# Designing a nanobody against a Halapricum acetyltransferase

The target is a GNAT-family acetyltransferase from Halapricum, possibly a single domain of the protein. All structures and outcomes here are computed, and no experiment supports them.

Target sequence: MTVREIRADDRDRLREIQQAVLSDPSPSVLAAALDGPLFGLVAEDSGAVVGYLLAVIGETRTYVPELAVAADTQRRGHGSALLAAAIDRLCERSVRTVRLTTRADDPAARAFYEQQGFESVERIPDHYDDADGVVYERRIDG

Starting nanobody: DVQLVESGGGLVQPGGSLRLSCAASESLFSALESAWYRQGPGEQRELVAVIRFDGSIKYADSVKGRFTISRDNAKNMVYLLMSNLRPEDTAVYYCNRYLIGPWGQGTQVTVSS

Computed backbone of the complex, before any changes:
């Protein structure tokens, strides 16, 4: 399993993963990572792209708008590997916190982020069309 | 880091209008999802309006037809035009883009007869 930076030729595969696995996909955010300014990582397993992570990196703070792993390869540690690689890259840049938002009614996603050292810091009523959002934060030393 | 500055609040009579502004310090965020939230006395912060990356918009039911969110990507600005204001719209209003940082000071809107 390998984690690498996103490339433009990942487009079709990443769109396929996004559409298949995310409840609240953002094609425009993925396009921003493929075509220019956003940071993105891709997980490969046996030569196949199986997941990705997108990040908006500020000076001391980072937001992860999407993290997705293909359904047939979930629970093989690809999500953890993507997060670990992102955190290693952020430690090299004085970043101190990472944030993300997930659905309050998605216990699997919440459990995953909590296992990765994130803590819930705020609940936003009706953040999604049909659900509250929960903001998660992990502090890092960089 | 991105800095988000809210302005345009004030005291207004019922039925009045205000235009709130949100300035961001970095142009990268002009293409990202932007939203307005509000917090009334003793309440949780709630979503008021969001303009998504593709330009699609969602409003809270309580403000539909009265509030309009818009953006100017060239100026890196997001706006909330509030019309036909009611006392229950009294709150501190905050903008945020992807909830990337701590909430700012916000801008107070007070609707009082």
């Amino acid at each position: 399993m390998t984690v690498r930076e996103i490339r433009a030729d990942d487009r079709d595969r990443l769109r396929e993963i996004q559409q298949a696995v995310l409840s609240d996909p953002s094609p425009s955010v993925l396009a921003a990572a493929l075509d220019g300014p956003l940071f993105g990582l891709v997980a490969e397993d046996s030569g196949a792209v199986v997941g990705y992570l997108l990040a908006v990196i500020g000076e001391t703070r980072t937001y992860v708008p999407e993290l997705a792993v293909a359904a047939d390869t979930q629970r093989r540690g690809h999500g953890s590997a993507l997060l670990a690689a992102a955190i290693d890259r952020l430690c090299e840049r004085s970043v101190r916190t990472v944030r993300l938002t997930t659905r309050a009614d998605d216990p699997a996603a919440r459990a995953f982020y909590e296992q990765q050292g994130f803590e819930s810091v705020e609940r936003i009523p009706d953040h999604y069309d049909d659900a509250d959002g929960v903001v998660y934060e992990r502090r890092i030393d960089g | 880091d991105v800095q988000l500055v809210e302005s345009g609040g004030g005291l207004v009579q019922p039925g009045g209008s205000l235009r709130l502004s949100c300035a961001a310090s970095e142009s990268l965020f002009s293409a990202l999802e932007s939203a307005w939230y509000r917090q009334g006395p003793g309440e949780q912060r709630e979503l008021v309006a969001v303009i998504r990356f593709d330009g699609s918009i969602k409003y809270a039911d309580s403000v539909k037809g009265r509030f309009t969110i818009s953006r100017d990507n060239a100026k890196n600005m997001v706006y909330l035009l509030m019309s036909n204001l009611r006392p229950e719209d009294t709150a501190v209003y905050y903008c945020n883009r992807y909830l990337i940082g701590p909430w700012g000071q916000g801008t107070q809107v007070t609707v009082s007869s």

The target's site combines a helix (S28, V29), strands (including V56, R61, Y63, R99, T101 and I124) and loops (including P125 to D129). Numbering is sequential along each chain, with no antibody scheme. Mutations are always in the binder, and the starting design, which has no reliable modelled placement, is the first running best.

## Step 1: L28F + K58G

Neither L28 in CDR1 nor K58 in CDR2 has a known partner. What do an added ring and a deleted lysine side chain do?

Prediction: The variant comes out behind. It still lacks a reliable placement, so contacts offer no explanation.

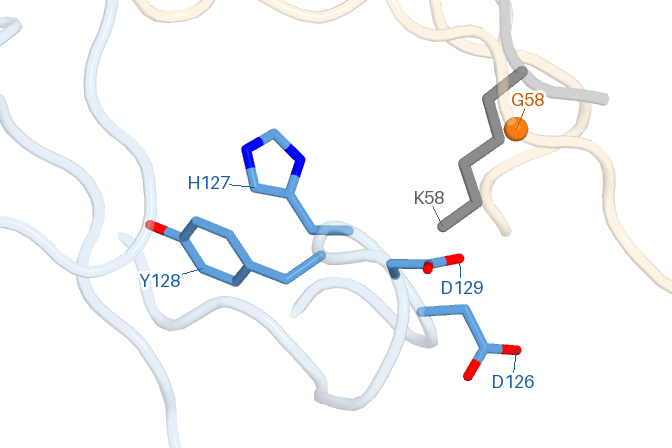
K58G near target D126 to D129, with the old side chain gray, the new one orange and the target blue. Dashes in these pictures mark polar contacts in a single prediction; the text counts only contacts that most of the models share.

## Step 2: I100D

I100 in CDR3 also has no established contacts. How does an acid fare here?

Prediction: It is inferior by the score, and the binding position remains uncertain.

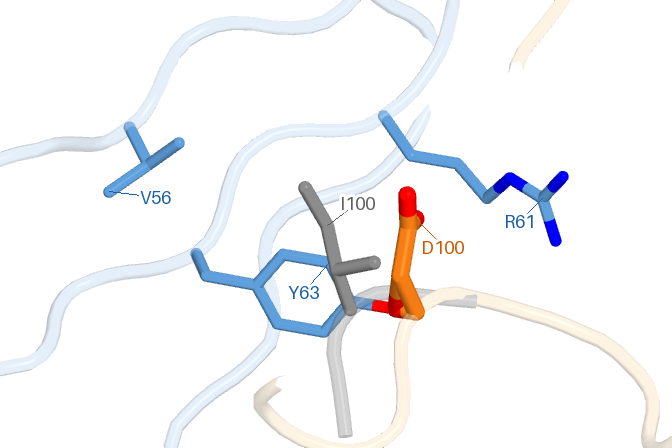
I100D with target V56, R61 and Y63.

## Step 3: Y98F

Y98 in CDR3 is likewise unplaced. Does its hydroxyl matter?

Prediction: Removing it is predicted to be harmless. F98 rests against target V29, V56, Y63 and P65, but the design rates about the same and is not kept.

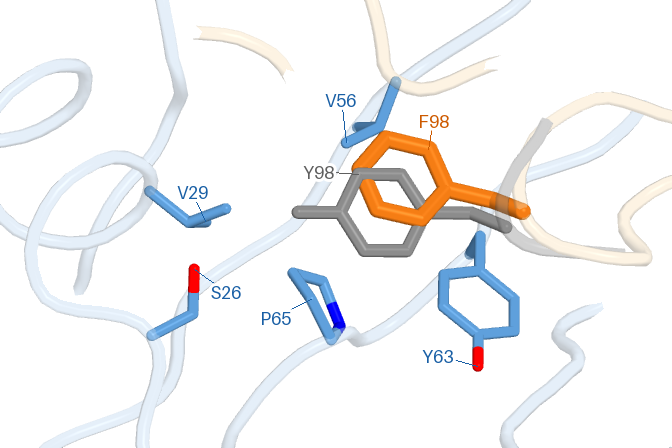
Y98F with target V29, V56, Y63 and P65.

## Step 4: L99I + P102S

These CDR3 residues have no defined partners. What follows from moving a branch and replacing a rigid proline?

Prediction: The pair is expected to hurt. No trustworthy placement emerges to show why.

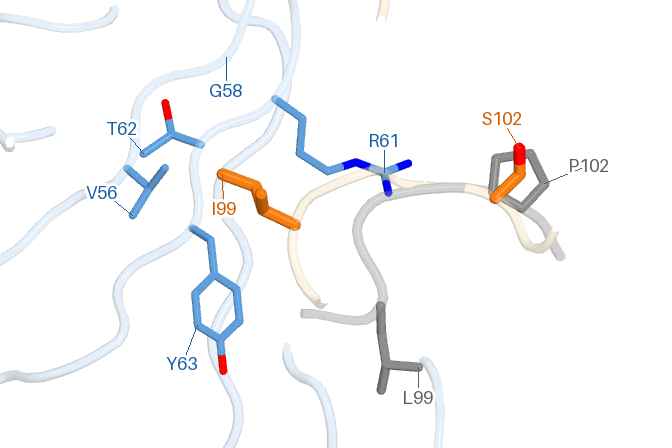
L99I + P102S near target R61 and Y63, with the old binder laid onto the new pose.

## Step 5: S27D + Y98S

S27 in CDR1, like Y98, has no established contacts. What if one becomes acidic and the other small?

Prediction: This design comes out far ahead and becomes the running best. S98 lies against target Y63, while D27 finds no consistent partner. A smaller residue 98 may let CDR3 approach the strand, though either mutation could be responsible.

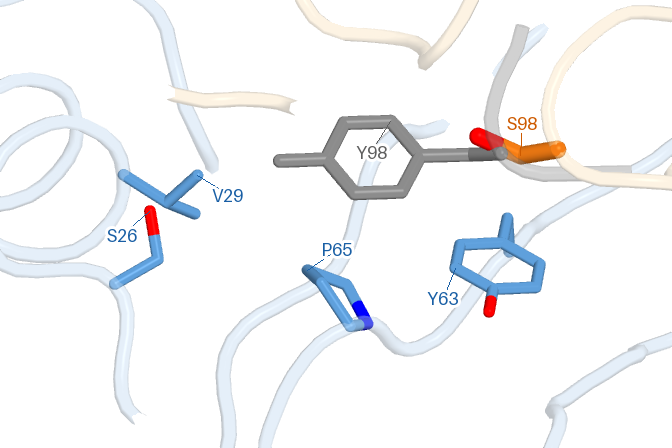
Y98S with target V29, Y63 and P65.

## Step 6: L32A + R52D + L99Y

L32 in CDR1 touches target V56 and Y63. R52 in CDR2 hydrogen-bonds to the target's H127 backbone and forms a salt bridge with D129. L99 meets target V135 and bonds through its backbone to target R99. How does replacing all three turn out?

Prediction: It is far inferior by the score, and the placement becomes unreliable. An acid facing target D129 plausibly repels it, but lost packing or a bulkier residue 99 could also contribute.

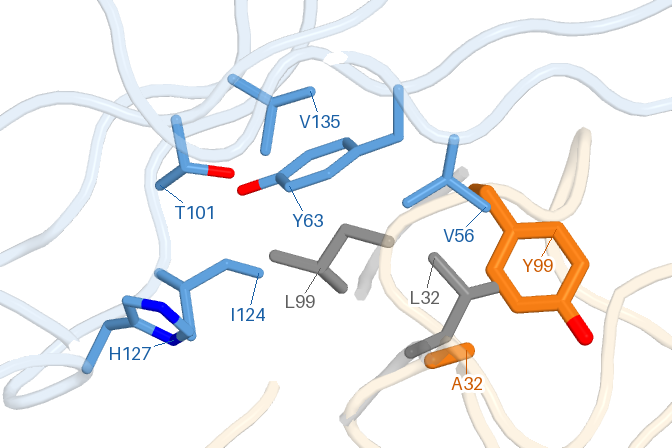
L99Y and L32A with target V56, Y63 and V135, the variant laid onto the earlier design's pose.

## Step 7: F53S + G101A

F53 in CDR2 sits against target V29, Y63 and P65, while G101 in CDR3 grazes target R61 and R99. What happens when the first shrinks and the second gains a methyl?

Prediction: The combination is predicted to be helpful and is carried forward. S53 touches target S26 and makes a backbone hydrogen bond to target S28; A101 has no lasting contact. The binder's D1 gains bonds to the target's E59 and R61 backbones, while its L32 packing and L99 backbone bond disappear. This suggests the binder settles differently, with credit undivided.

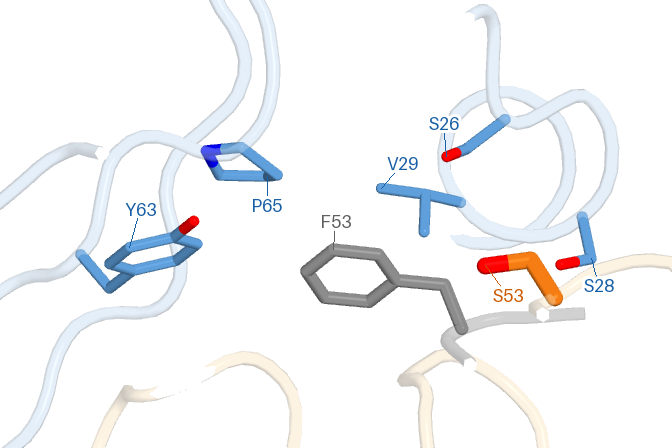
F53S with target S26, S28, V29, Y63 and P65.

## Step 8: S98N + L99V

S98 now makes a backbone hydrogen bond to target Y63, and L99 touches target I124. Do an amide and a shorter branch suit them?

Prediction: They come out behind. N98 keeps the bond and adds packing, and V99 reaches target I124 and V135. However, binder L47 and R52 lose contacts with target H127, which may outweigh the gains.

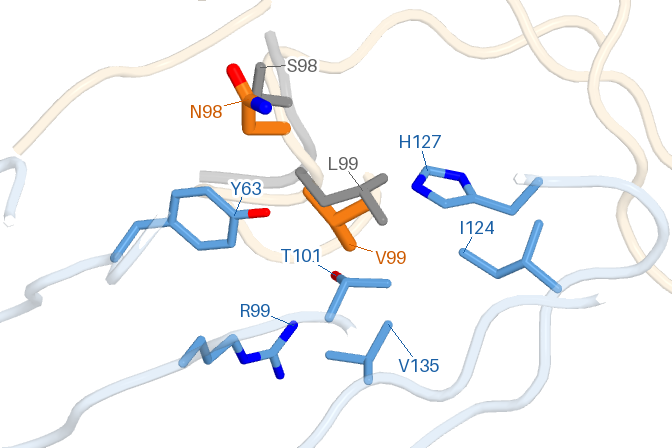
S98N + L99V with target Y63, I124, H127 and V135.

## Step 9: A31V + S53F

A31 in CDR1 brushes target S28, V29 and A32, beside S53's contacts with target S26 and S28. What does more hydrophobic bulk do?

Prediction: The extra bulk is expected to hurt. F53 adds packing with target V29 and P65, and V31 makes only glancing contact. Bonds from binder D1 to the target's R61 backbone and from S98 to target Y63 vanish, perhaps because the binder is displaced from those strands.

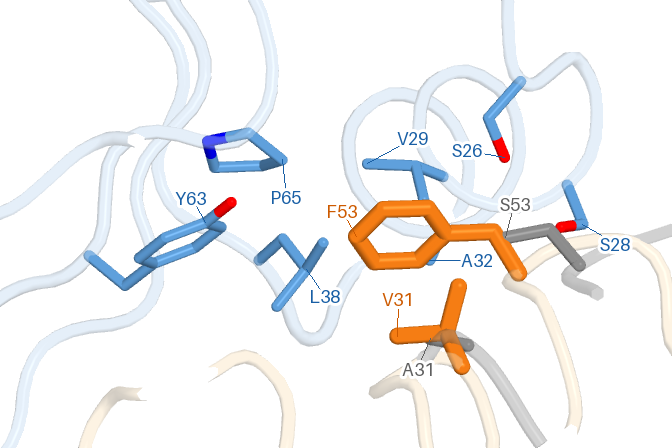
A31V + S53F with target S26, S28, V29 and P65.

## Step 10: L28M + S98M

L28 only skims target V56, and S98 bonds to target Y63. How do two methionines compare?

Prediction: The score is about level, so the running best stands. M28 has no regular partner, while M98 keeps the backbone bond and reaches target V29. That gain may be offset by lost bonds from binder D1 and V2 to target R61, and from R52 to target H127.

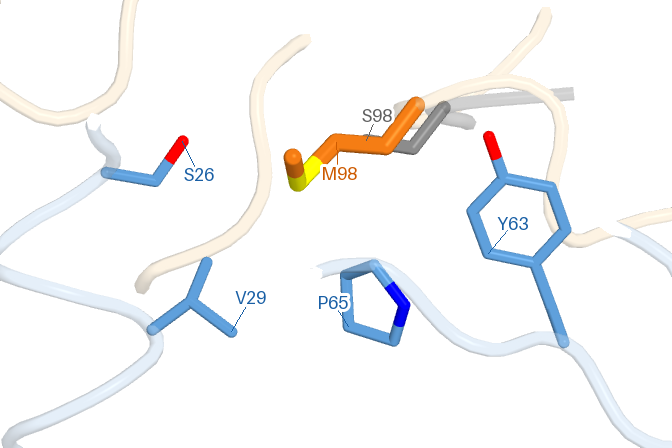
S98M with target V29, Y63 and P65.

## Step 11: S53K

S53 contacts target S26 and S28. What about a long, positive side chain?

Prediction: Lysine is predicted to be harmful. It scarcely reaches target S26, the S28 bond goes, and binder V2 loses its bond to target R61. Serine probably fits this helix edge more easily.

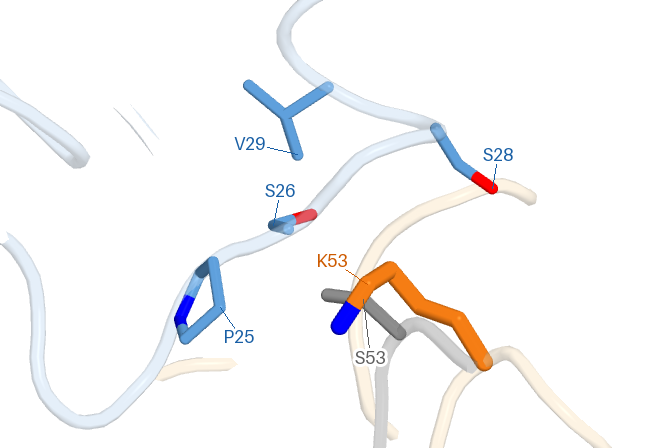
S53K with target P25, S26, S28 and V29.

## Step 12: F29Y + E33Q + I100D

In CDR1, F29 has no stable contact and E33 grazes target H127. I100 lies against target Y63. What do a hydroxyl, an amide and an acid bring?

Prediction: The trio is superior by the score and becomes the running best. Y29 bonds to the target's P37 backbone and nestles against P37, L38 and V56. Q33 bonds to the backbone and side chain of target H127, and binder Y37 engages target P125. D100 keeps its packing and adds a backbone bond to target R61, though S98 loses its bond.

Neutralizing residue 33 may suit the acidic loop around target H127. I100D alone hurt in step 2, so either context matters or its companions compensate.

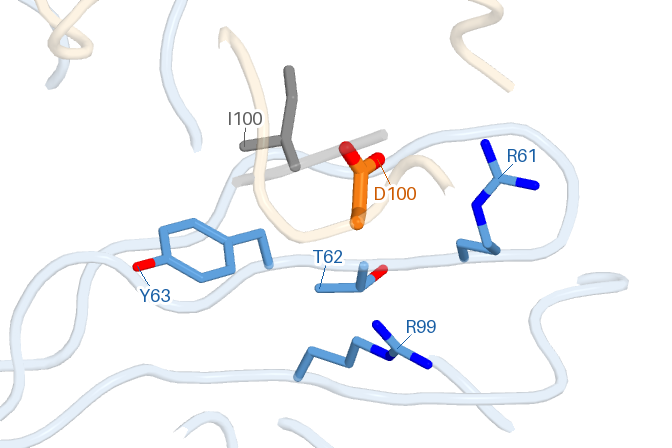
I100D with target R61, Y63 and R99.

## Step 13: R52Y

R52 bonds to the target's H127 backbone, lies along Y128 and pairs with D129. How does tyrosine compare?

Prediction: It comes out far behind. Y52 only brushes those residues, and binder Y29 loses packing with target P37 and L38. This lone mutation suggests that arginine's charge and hydrogen bonds anchor the loop.

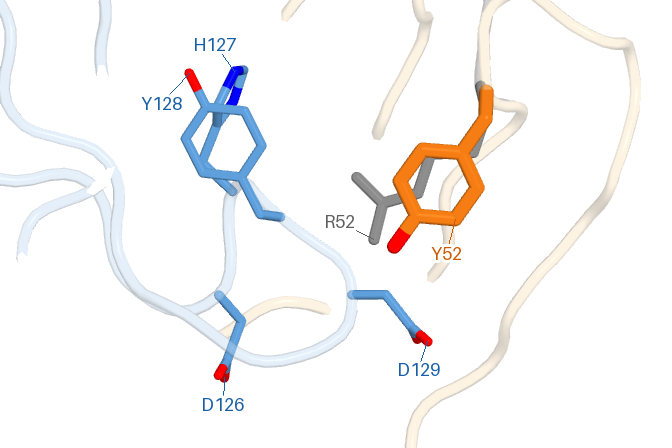
R52Y with target D126 to D129.

## Step 14: Q33S + S53M

Q33 hydrogen-bonds to target H127, and S53 to target S26 and S28. What if the first shortens and the second lengthens?

Prediction: The pair is expected to hurt badly, leaving no dependable placement. Serine may fall short of target H127, or methionine may crowd the helix.

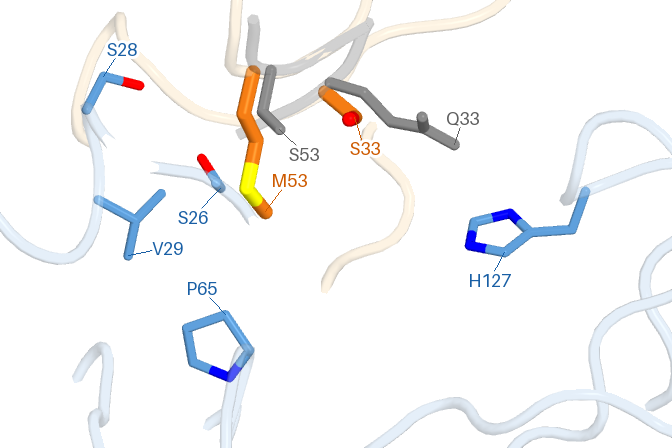
Q33S + S53M with target S26, S28 and H127.

## Step 15: Y29R + D100K

Y29 meets target P37, L38 and V56, while D100 contacts target R61 and Y63. How are two positive charges received?

Prediction: They are far inferior by the score, and the placement turns uncertain. Arginine may suit the hydrophobic patch poorly, and lysine may repel target R61; the effects cannot be separated.

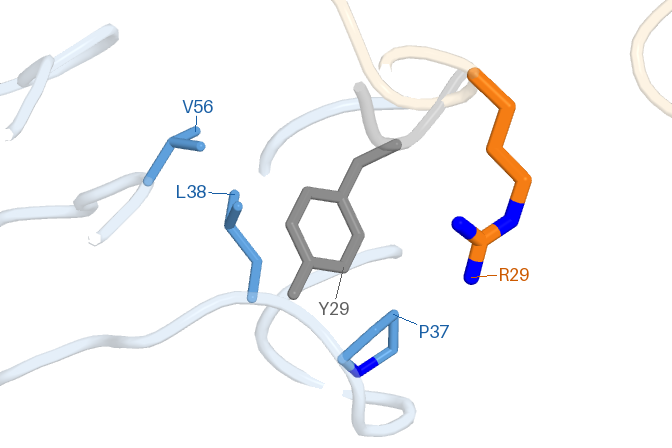
Y29R with target P37, L38 and V56, the variant laid onto the earlier design's pose.

## Step 16: L99G

L99 now rests against target Y63, T101 and H127. What does removing its side chain do?

Prediction: Glycine comes out ahead and is kept. It touches the target only lightly, but neighbouring S98 gains packing with target Y63 and backbone bonds to target Y63 and T101, while D100 loses its bond to target R61. The extra room or flexibility probably lets CDR3 lie closer to the strands.

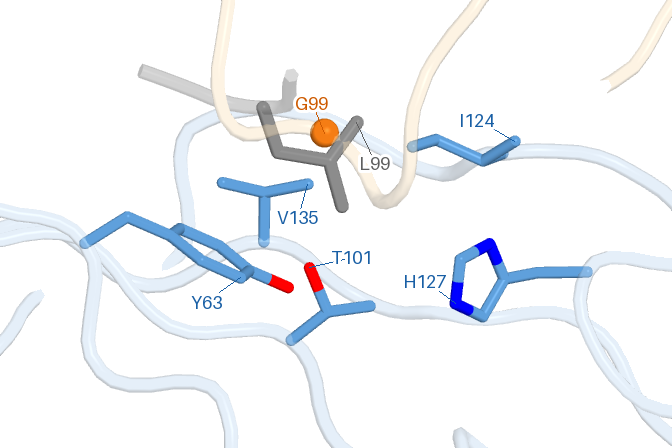
L99G with target Y63, T101, I124, H127 and V135.

## What the predictions favor

The overall best carries S27D + F29Y + E33Q + F53S + Y98S + L99G + I100D + G101A. It comes out far ahead of the start, with a confidently modelled interface.

Final nanobody: DVQLVESGGGLVQPGGSLRLSCAASEDLYSALQSAWYRQGPGEQRELVAVIRSDGSIKYADSVKGRFTISRDNAKNMVYLLMSNLRPEDTAVYYCNRSGDAPWGQGTQVTVSS

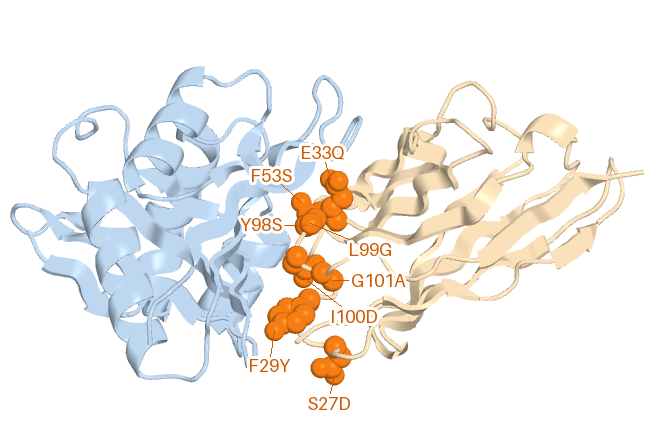
The final complex, with the target pale blue, the binder pale orange and side chains that differ from the start as orange spheres.

At the target's H127 to D129 loop, the predictions favor the binder's positively charged R52 and neutral, hydrogen-bonding Q33, supported by K58. Along the strands they favor a compact CDR3, with S98 bonding through its backbone to target Y63 and T101, glycine at 99, and D100 against target Y63.

The binder's Y29 offers a ring to target V56. Its framework also contributes: acidic D1 pairs with target R61, Y37 meets target I124 and P125, and W103 bonds to target E122. Serine is favored at binder position 53, although it has no clear contact in the final model.

The predictions argue against giving up R52, enlarging residue 53 or, less certainly, placing positive charges at binder positions 29 and 100 together. They also disfavor added packing that costs hydrogen bonds elsewhere.